# Side-chain chemistry at a nanobody interface with a winged helix-turn-helix protein

A surface that mixes exposed hydrophobic groups with charges of both signs poses a chemical problem: a binder must cover the nonpolar parts without leaving nearby polar groups short of partners. The target here, a winged helix-turn-helix domain-containing protein from Pasteurellaceae, presented such a site. A helix displayed alanine, proline and methionine beside arginine and glutamate, while adjoining strands carried tyrosines and further charges.

Target sequence, possibly a single domain of the protein: MRSTNTAIQRLAILQALRTGEKSTIQLRETLGICSPAPRVMELRAQGYDILTDYRYEYDIAGVKHRIGVYLLKSEPQGDHQQHKGQYKNDK

Starting nanobody (VHH) sequence: QLQLVESGGGLVQAGGSLRLSCTASGSTIEMGWFRQGPGKEREFVAVIDIGSGSTYYVDSVKGRFTISRDNAKNTLYLQMNSLKSEDTAVYYCAALGSSSPGKLYWGKGTRVTVSS

Here is the predicted structure of the unmutated complex.
């Protein structure tokens, strides 16, 4: 369950990022992932090229907060949907 | 490009403490620690966002390990307290560089052995 839970979270983040950029808030609210940053670091360790960008928003007291935004730039080799000759299409 | 150099590993008795350090050769936006135990895959330990100072830990080390950073020295720390035999691993520093914010760079690792 514990290791399955993190793998499920990584897959969910990937699916979300494939549809466009997502903020940490969006990942938390839509996927229920309390701490996206560790999962994104794990995805990067697996070869996913995920840009972290920042934007700012103000809270009710007028204090500026920096919000992380993730953008999937590229994926490691291999098709996530099918296994079309992984070594046949080299070069 | 971005180079990371770890230090502070060694042999320690269970219940003891160690402090790991990692110095980066250039500007970073996020730094963290992974570890690889004998016969295991590399696993996430902790991460710190350089700008906000936000920290995150794997559940098995919460309350025992503290990640921190000295921005002036461009150095990441991992204070490891109440060490257990299952903490035995090679600990790797990892970082996102400011000039290549999607690419993860790795150190060579520093070995931690916890004896009972």
């Amino acid at each position: 369950m514990r290791s399955t839970n993190t793998a499920i979270q990584r897959l969910a983040i990937l699916q979300a990022l494939r549809t466009g950029e997502k903020s940490t808030i969006q990942l938390r609210e839509t996927l229920g992932i309390c701490s996206p940053a560790p999962r994104v670091m794990e995805l990067r360790a697996q070869g996913y090229d995920i840009l972290t960008d920042y934007r700012y928003e103000y809270d009710i007291a007028g204090v500026k907060h920096r919000i992380g935004v993730y953008l999937l730039k590229s994926e490691p080799q291999g098709d996530h949907q099918q296994h079309k000759g992984q070594y046949k299409n080299d070069k | 490009q971005l180079q990371l150099v770890e230090s502070g590993g060694g042999l320690v008795q269970a219940g003891g403490s160690l402090r790991l350090s990692c110095t980066a050769s250039g500007s970073t936006i996020e730094m963290g620690w992974f570890r690889q135990g004998p016969g295991k895959e590399r696993e996430f330990v902790a991460v710190i966002d350089i700008g906000s100072g936000s920290t995150y830990y794997v559940d098995s080390v919460k309350g025992r390990f503290t990640i921190s950073r000295d921005n002036a020295k461009n150095t990441l720390y991992l204070q490891m307290n109440s060490l257990k035999s299952e903490d035995t691993a090679v600990y790797y520093c990892a970082a996102l560089g400011s000039s290549s914010p999607g690419k993860l760079y790795w150190g060579k690792g520093t070995r931690v052995t916890v004896s009972s």

All structures and binding outcomes described here were predicted by computation, and none was measured. A script chose the mutations, and each variant was compared with its parent, the best design up to that point. Numbering runs sequentially along each chain and follows no antibody scheme. Target residues are labelled as such, and all others belong to the nanobody.

## The framework face and CDR3

In the starting model, F34, F44, V47 and Y56 lay against the target helix, as did L96 and L104 of the third binding loop (CDR3) and nearby W106. E30 formed a salt bridge with target R44. On the strands, D49 hydrogen-bonded to target Y54 and P101 rested on target L51.

V47W+Y56W+L104R lowered predicted affinity. In the parent, V47 touched target M41, Y56 covered target S35, A37 and P38, and L104 lay across target M41, R44 and A45. The variant could not be placed reliably on the target. Crowding by the tryptophans or a new positive charge near target R44 may have contributed, but their effects could not be separated.

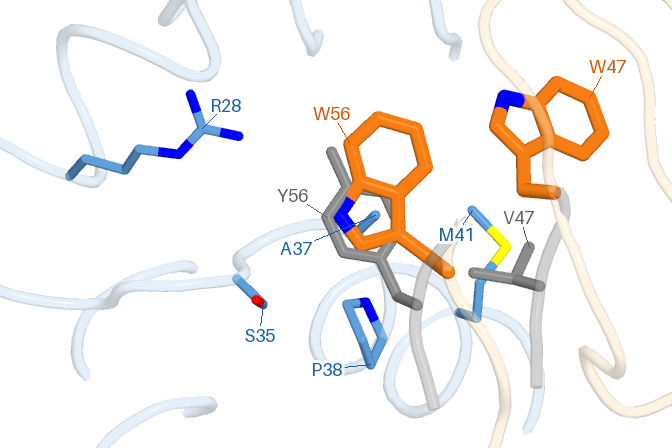
Y56W and V47W are shown with old side chains in gray and new ones in orange, beside target R28, S35, A37, P38 and M41 in blue. Throughout, dashed lines are the polar contacts of just the one model drawn; the text goes by what most predictions agree on, which may be fewer bonds.

P101A left predicted affinity about the same and was not retained. Proline had rested against target L51, whereas alanine only grazed target D49 and K73. Neither the rigid ring nor its contact seemed essential.

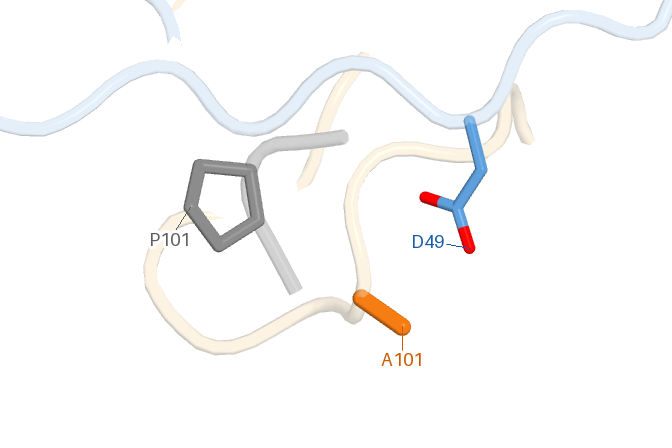
P101A is shown near target D49, with the parent laid onto the variant's pose.

## The CDR2 and CDR3 rim

With G51Q, predicted affinity was also essentially unchanged. The CDR2 glycine had made only a glancing contact with target R66, while glutamine lay against that arginine and hydrogen-bonded to it. The pose shifted as well, and the added contacts brought no net benefit, so the parent was kept.

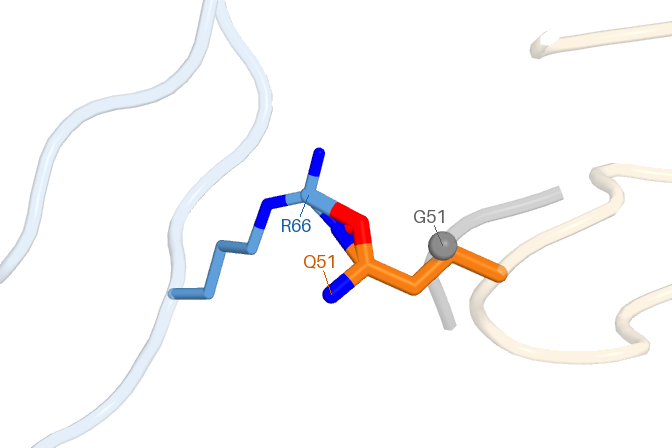
G51Q is shown beside target R66.

The S99R variant was expected to be a weaker binder. S99, in CDR3, had no persistent contact with the target, yet arginine there left the complex without a dependable model. A long, charged side chain may have been hard to accommodate, although the contacts offered no direct explanation.

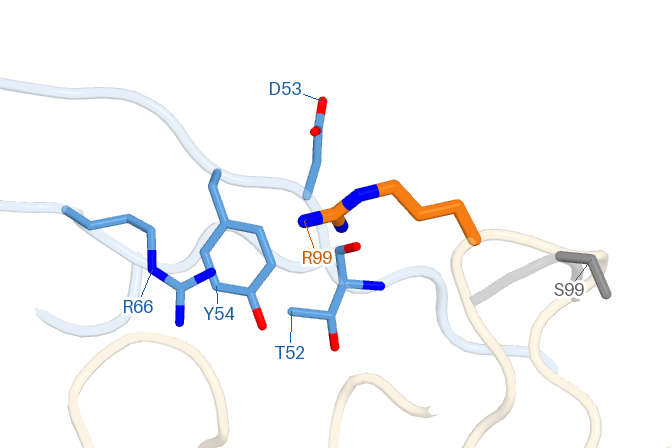
S99R is laid onto the parent's pose near target T52, D53, Y54 and R66.

Predicted affinity fell with K103Y. The lysine had brushed target D49, and the tyrosine variant had no well-defined binding mode. Opposite charges attract without close packing, so the lysine may have contributed more than its light contact suggested.

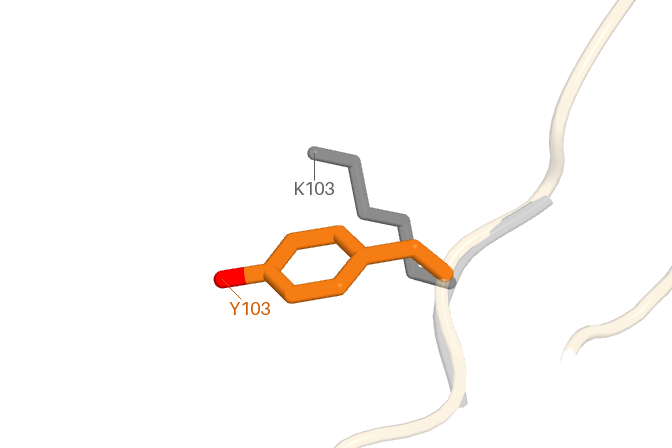
K103Y is laid onto the parent's pose, with no target residue close enough to be drawn.

## Aliphatic contacts with the target helix

L104V gave a lower predicted affinity. Leucine had spanned target M41, R44 and A45, and no reliable arrangement emerged with valine. Being one carbon shorter, valine plausibly could not reach across this patch.

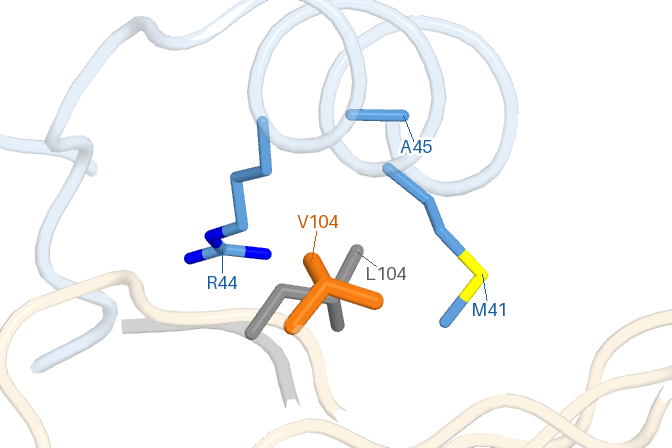
L104V is shown against target M41, R44 and A45.

L96V raised predicted affinity, and this variant became the parent. Both leucine and valine packed against target R44. Elsewhere in the loop, the G102 backbone gained a hydrogen bond to target D49, and P101 lost its packing on target L51. The smaller side chain may have let CDR3 settle differently against the strands. The same substitution thus had opposite effects at two positions in one loop.

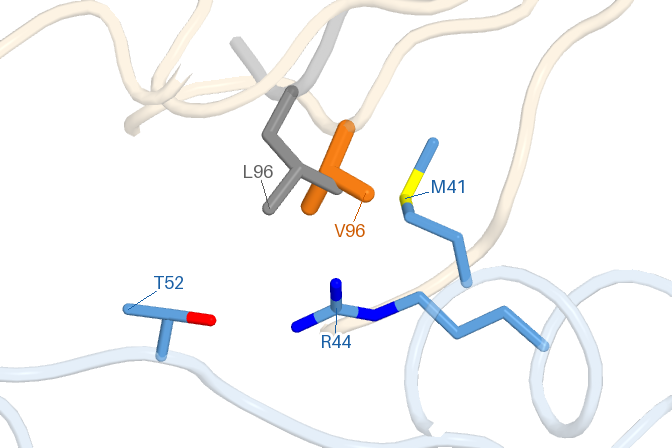
L96V is shown with target M41, R44 and T52.

For I29V+V96I+L104Q, predicted affinity fell sharply. In the parent, I29 had contacted target T52, V96 target R44, and L104 target M41, R44 and A45. The variant yielded no trustworthy complex. A polar amide on the largely nonpolar helix patch was one plausible cause, but shortening residue 29 or enlarging residue 96 could also have mattered.

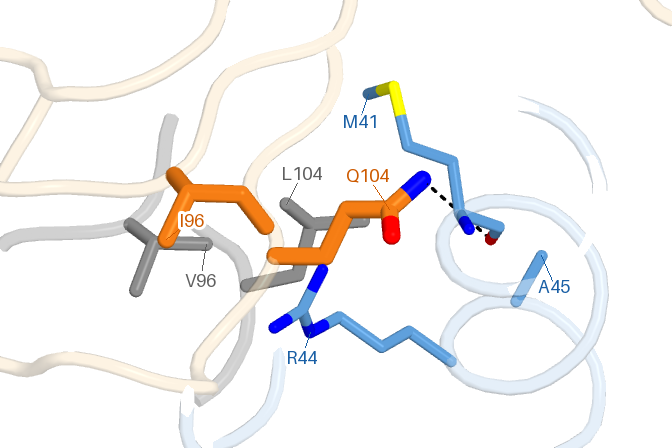
L104Q and V96I are shown with target M41, R44 and A45.

## CDR2 and its flanking strand

The S52I variant was expected to be a stronger binder and was carried forward. Serine had lightly touched target R66, and isoleucine extended this light contact to target I67 and G68. The hydrogen bond from the G102 backbone to target D49 disappeared. Additional nonpolar surface near the strands may have helped, though such faint contacts did not fully explain the gain.

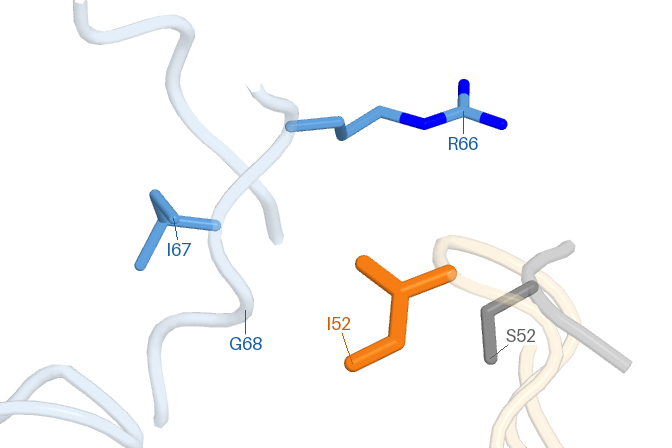
S52I is shown beside target R66, I67 and G68.

Predicted affinity was far lower with Y56M. The tyrosine had covered target S35, A37 and P38 at the start of the helix, and with methionine the nanobody's placement became uncertain. Aromatic rings pack well against proline, and a flexible chain was probably a poor substitute for that flat surface.

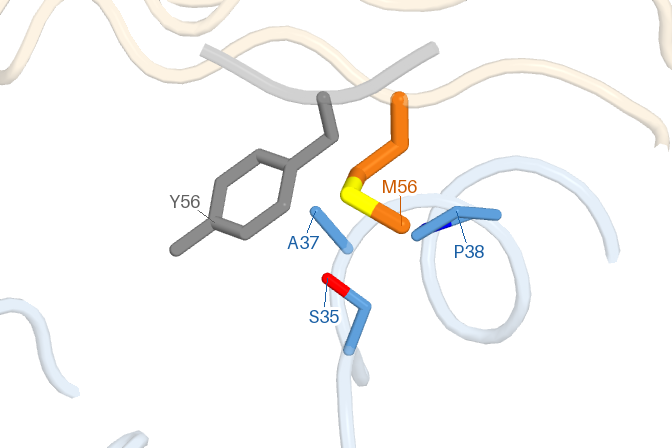
Y56M is shown with target S35, A37 and P38.

G51W+Y56H+L104I made little difference to predicted affinity, and the parent stayed. W51 packed against target Y54 and R66, replacing the glycine's backbone hydrogen bond to that arginine. H56 kept target S35 and P38 but lost target A37, while I104 kept target M41 and R44 but lost target A45. Gains may have offset losses. Alternatively, a ring at position 56 and a leucine-sized group at 104 may have been enough.

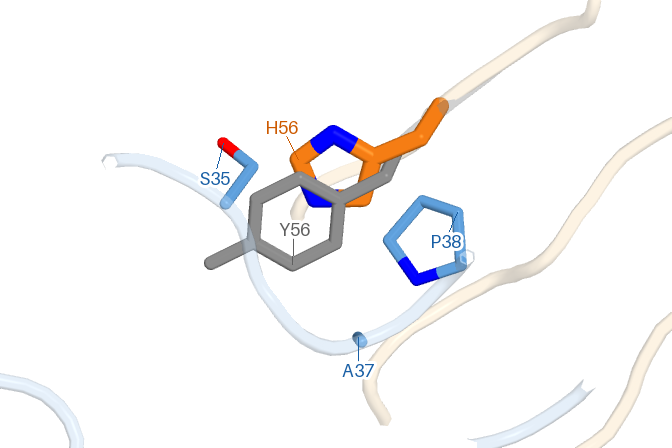
Y56H is shown with target S35, A37 and P38.

## CDR1 and CDR3 along the target strands

Predicted affinity rose with E30H+P101A+G102S, which became the parent. E30 had formed a salt bridge with target R44 and a hydrogen bond with target T52. H30 instead hydrogen-bonded to target R44 and packed against target M41 and Y70. Residue 101 stayed in marginal contact with target L51. G102 had made a backbone-to-backbone hydrogen bond with target I50, whereas S102 lay along target D49, I50 and L51. Broader packing may have outweighed the lost polar interactions, but no single mutation could be credited.

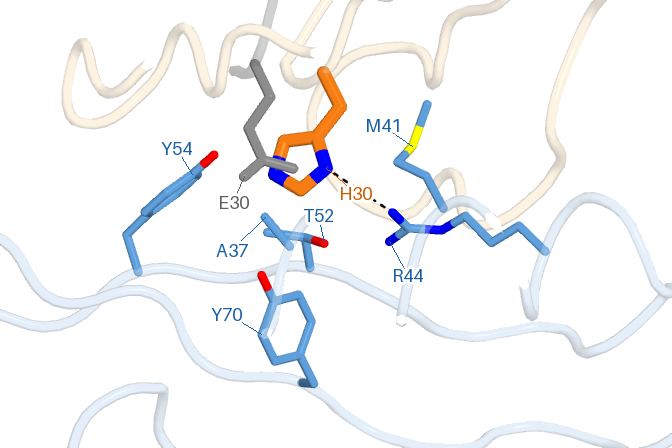
E30H is shown among target A37, M41, R44, T52, Y54 and Y70.

The A94F+S99R+S102D variant was expected to be a much weaker binder. F94 packed against target M41, which alanine had only skimmed, and R99 lost the serine's faint contacts with target L51 and T52. D102 no longer packed on target I50 and brought a negative charge close to target D49. The A101 backbone gained a hydrogen bond to target R44, but H30 lost its own, and L104 lost its packing on target M41. Charge repulsion was a likely contributor, although S99R had already been unfavorable alone.

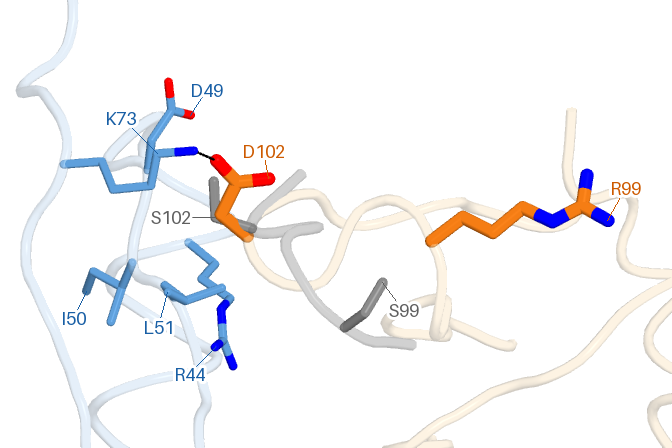
S102D and S99R are shown with target R44, D49, I50, L51 and K73.

Predicted affinity held roughly steady with K103R, which was not kept. The lysine had no consistent target contact in this parent. Arginine just reached target D49, while H30 lost its packing against target M41. Together with K103Y, this suggested that a flexible, positive side chain suited the position better than an aromatic one.

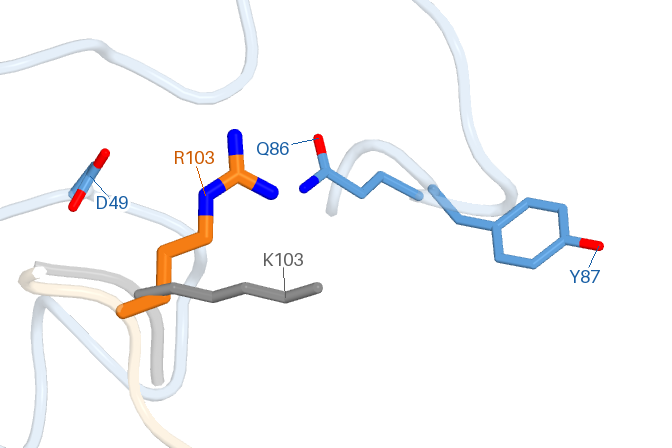
K103R is shown near target D49, Q86 and Y87.

M31W gave a higher predicted affinity and was retained. Neither methionine nor tryptophan made lasting contact with the target, so the contacts did not explain the result. An indirect effect on the shape of CDR1, including the neighboring H30, was possible.

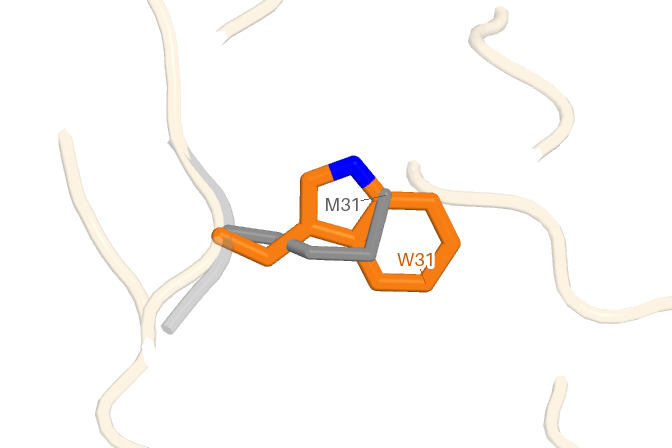
M31W is shown with no target residue near enough to be drawn.

With V47I+D49L+A101L, predicted affinity fell steeply. In the parent, V47 sat against target A37 and M41, nanobody D49 both packed against and hydrogen-bonded to target Y54, and the A101 backbone paired with that of target T52. No convincing bound arrangement was found for the variant. Leucine cannot reproduce an aspartate's side-chain hydrogen bonds, and extra bulk at 47 or 101 may have disturbed a close fit, but the cause remained unresolved.

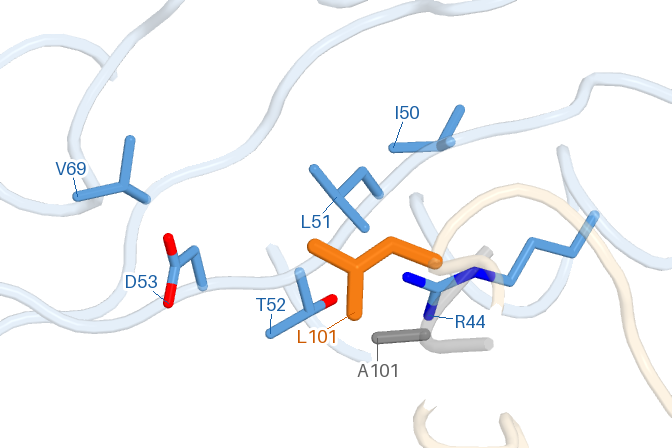
A101L is laid onto the parent's pose among target R44, I50, L51, T52, D53 and V69.

## CDR2 beside target Y54 and R66

The G51R variant was expected to be a weaker binder. It preserved the backbone hydrogen bond to target R66 and added packing against target Y54, so the contacts alone did not account for the loss. Glutamine, and tryptophan in combination, had been tolerated here in earlier parents. Positive charge near target R66 therefore seemed a likelier cause than size.

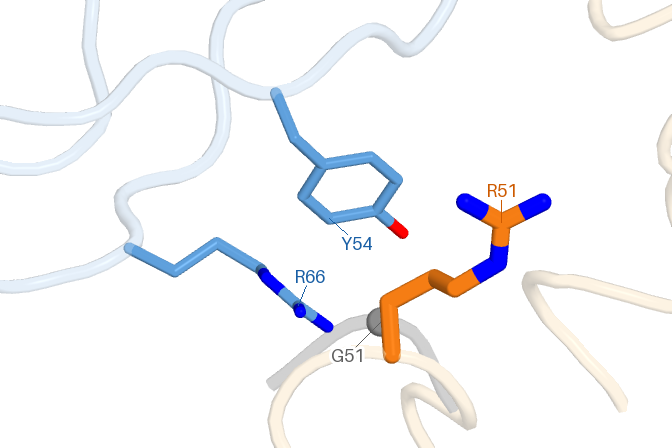
G51R is shown beside target Y54 and R66.

G51S+S54R+V96L lowered predicted affinity greatly. S51 exchanged the backbone hydrogen bond to target R66 for a hydrogen bond and packing with target Y54. Nanobody S54 had made no regular contact, but R54 came close to the like charge of target R28. L96 still touched target R44, while H30 lost its packing on target Y70. Both the repulsion and the reversal of the favorable L96V mutation could have contributed.

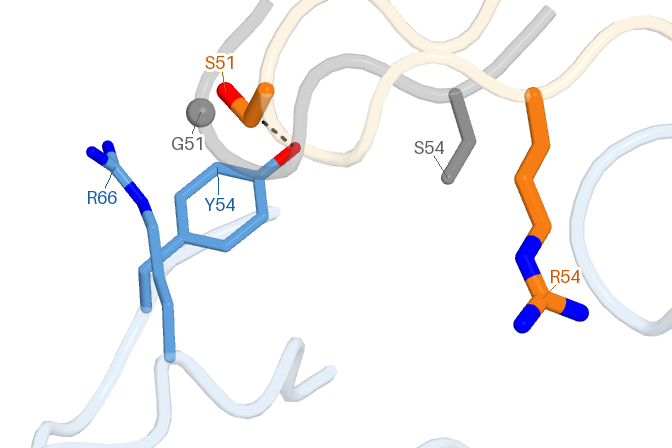
G51S and S54R are shown with target Y54 and R66.

## The assembled interface

The best design overall carried E30H+M31W+S52I+L96V+P101A+G102S. Its predicted affinity was far higher than that of the starting nanobody, and its interface was modelled with confidence.

Final sequence: QLQLVESGGGLVQAGGSLRLSCTASGSTIHWGWFRQGPGKEREFVAVIDIGIGSTYYVDSVKGRFTISRDNAKNTLYLQMNSLKSEDTAVYYCAAVGSSSASKLYWGKGTRVTVSS

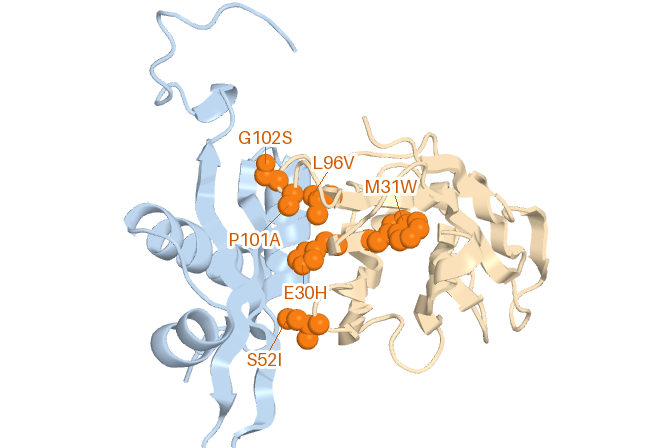
The whole final complex is shown with the target in pale blue, the nanobody in pale orange and the side chains that differ from the start as orange spheres.

On the target helix, the predictions favored a closely fitted aromatic and aliphatic face. F34, F44, V47 and W106 supplied much of it, although none was tested alone. Position 56 appeared to need a ring over target P38, and position 104 a leucine-sized hydrophobic group across target M41 and R44. At position 96, valine was preferred to leucine.

Toward the strands, the favored design combined packing with hydrogen bonds. H30 linked target R44 and Y70, I29 and the A101 backbone met target T52, and the small, neutral S102 hydrogen-bonded to target D49. The gain from H30, A101 and S102 was established only for the group. Nanobody D49 and the hydrophobic I52 engaged target Y54, and the G51 backbone held target R66. Tryptophan was favored at position 31 without direct contact.

The predictions disfavored methionine at 56, valine at 104, tyrosine at 103, and arginine at 51 or 99. Less certainly, since the evidence came from combined mutations, they argued against placing an acidic group beside target D49 or a basic one beside target R28, and against a polar or charged side chain at position 104.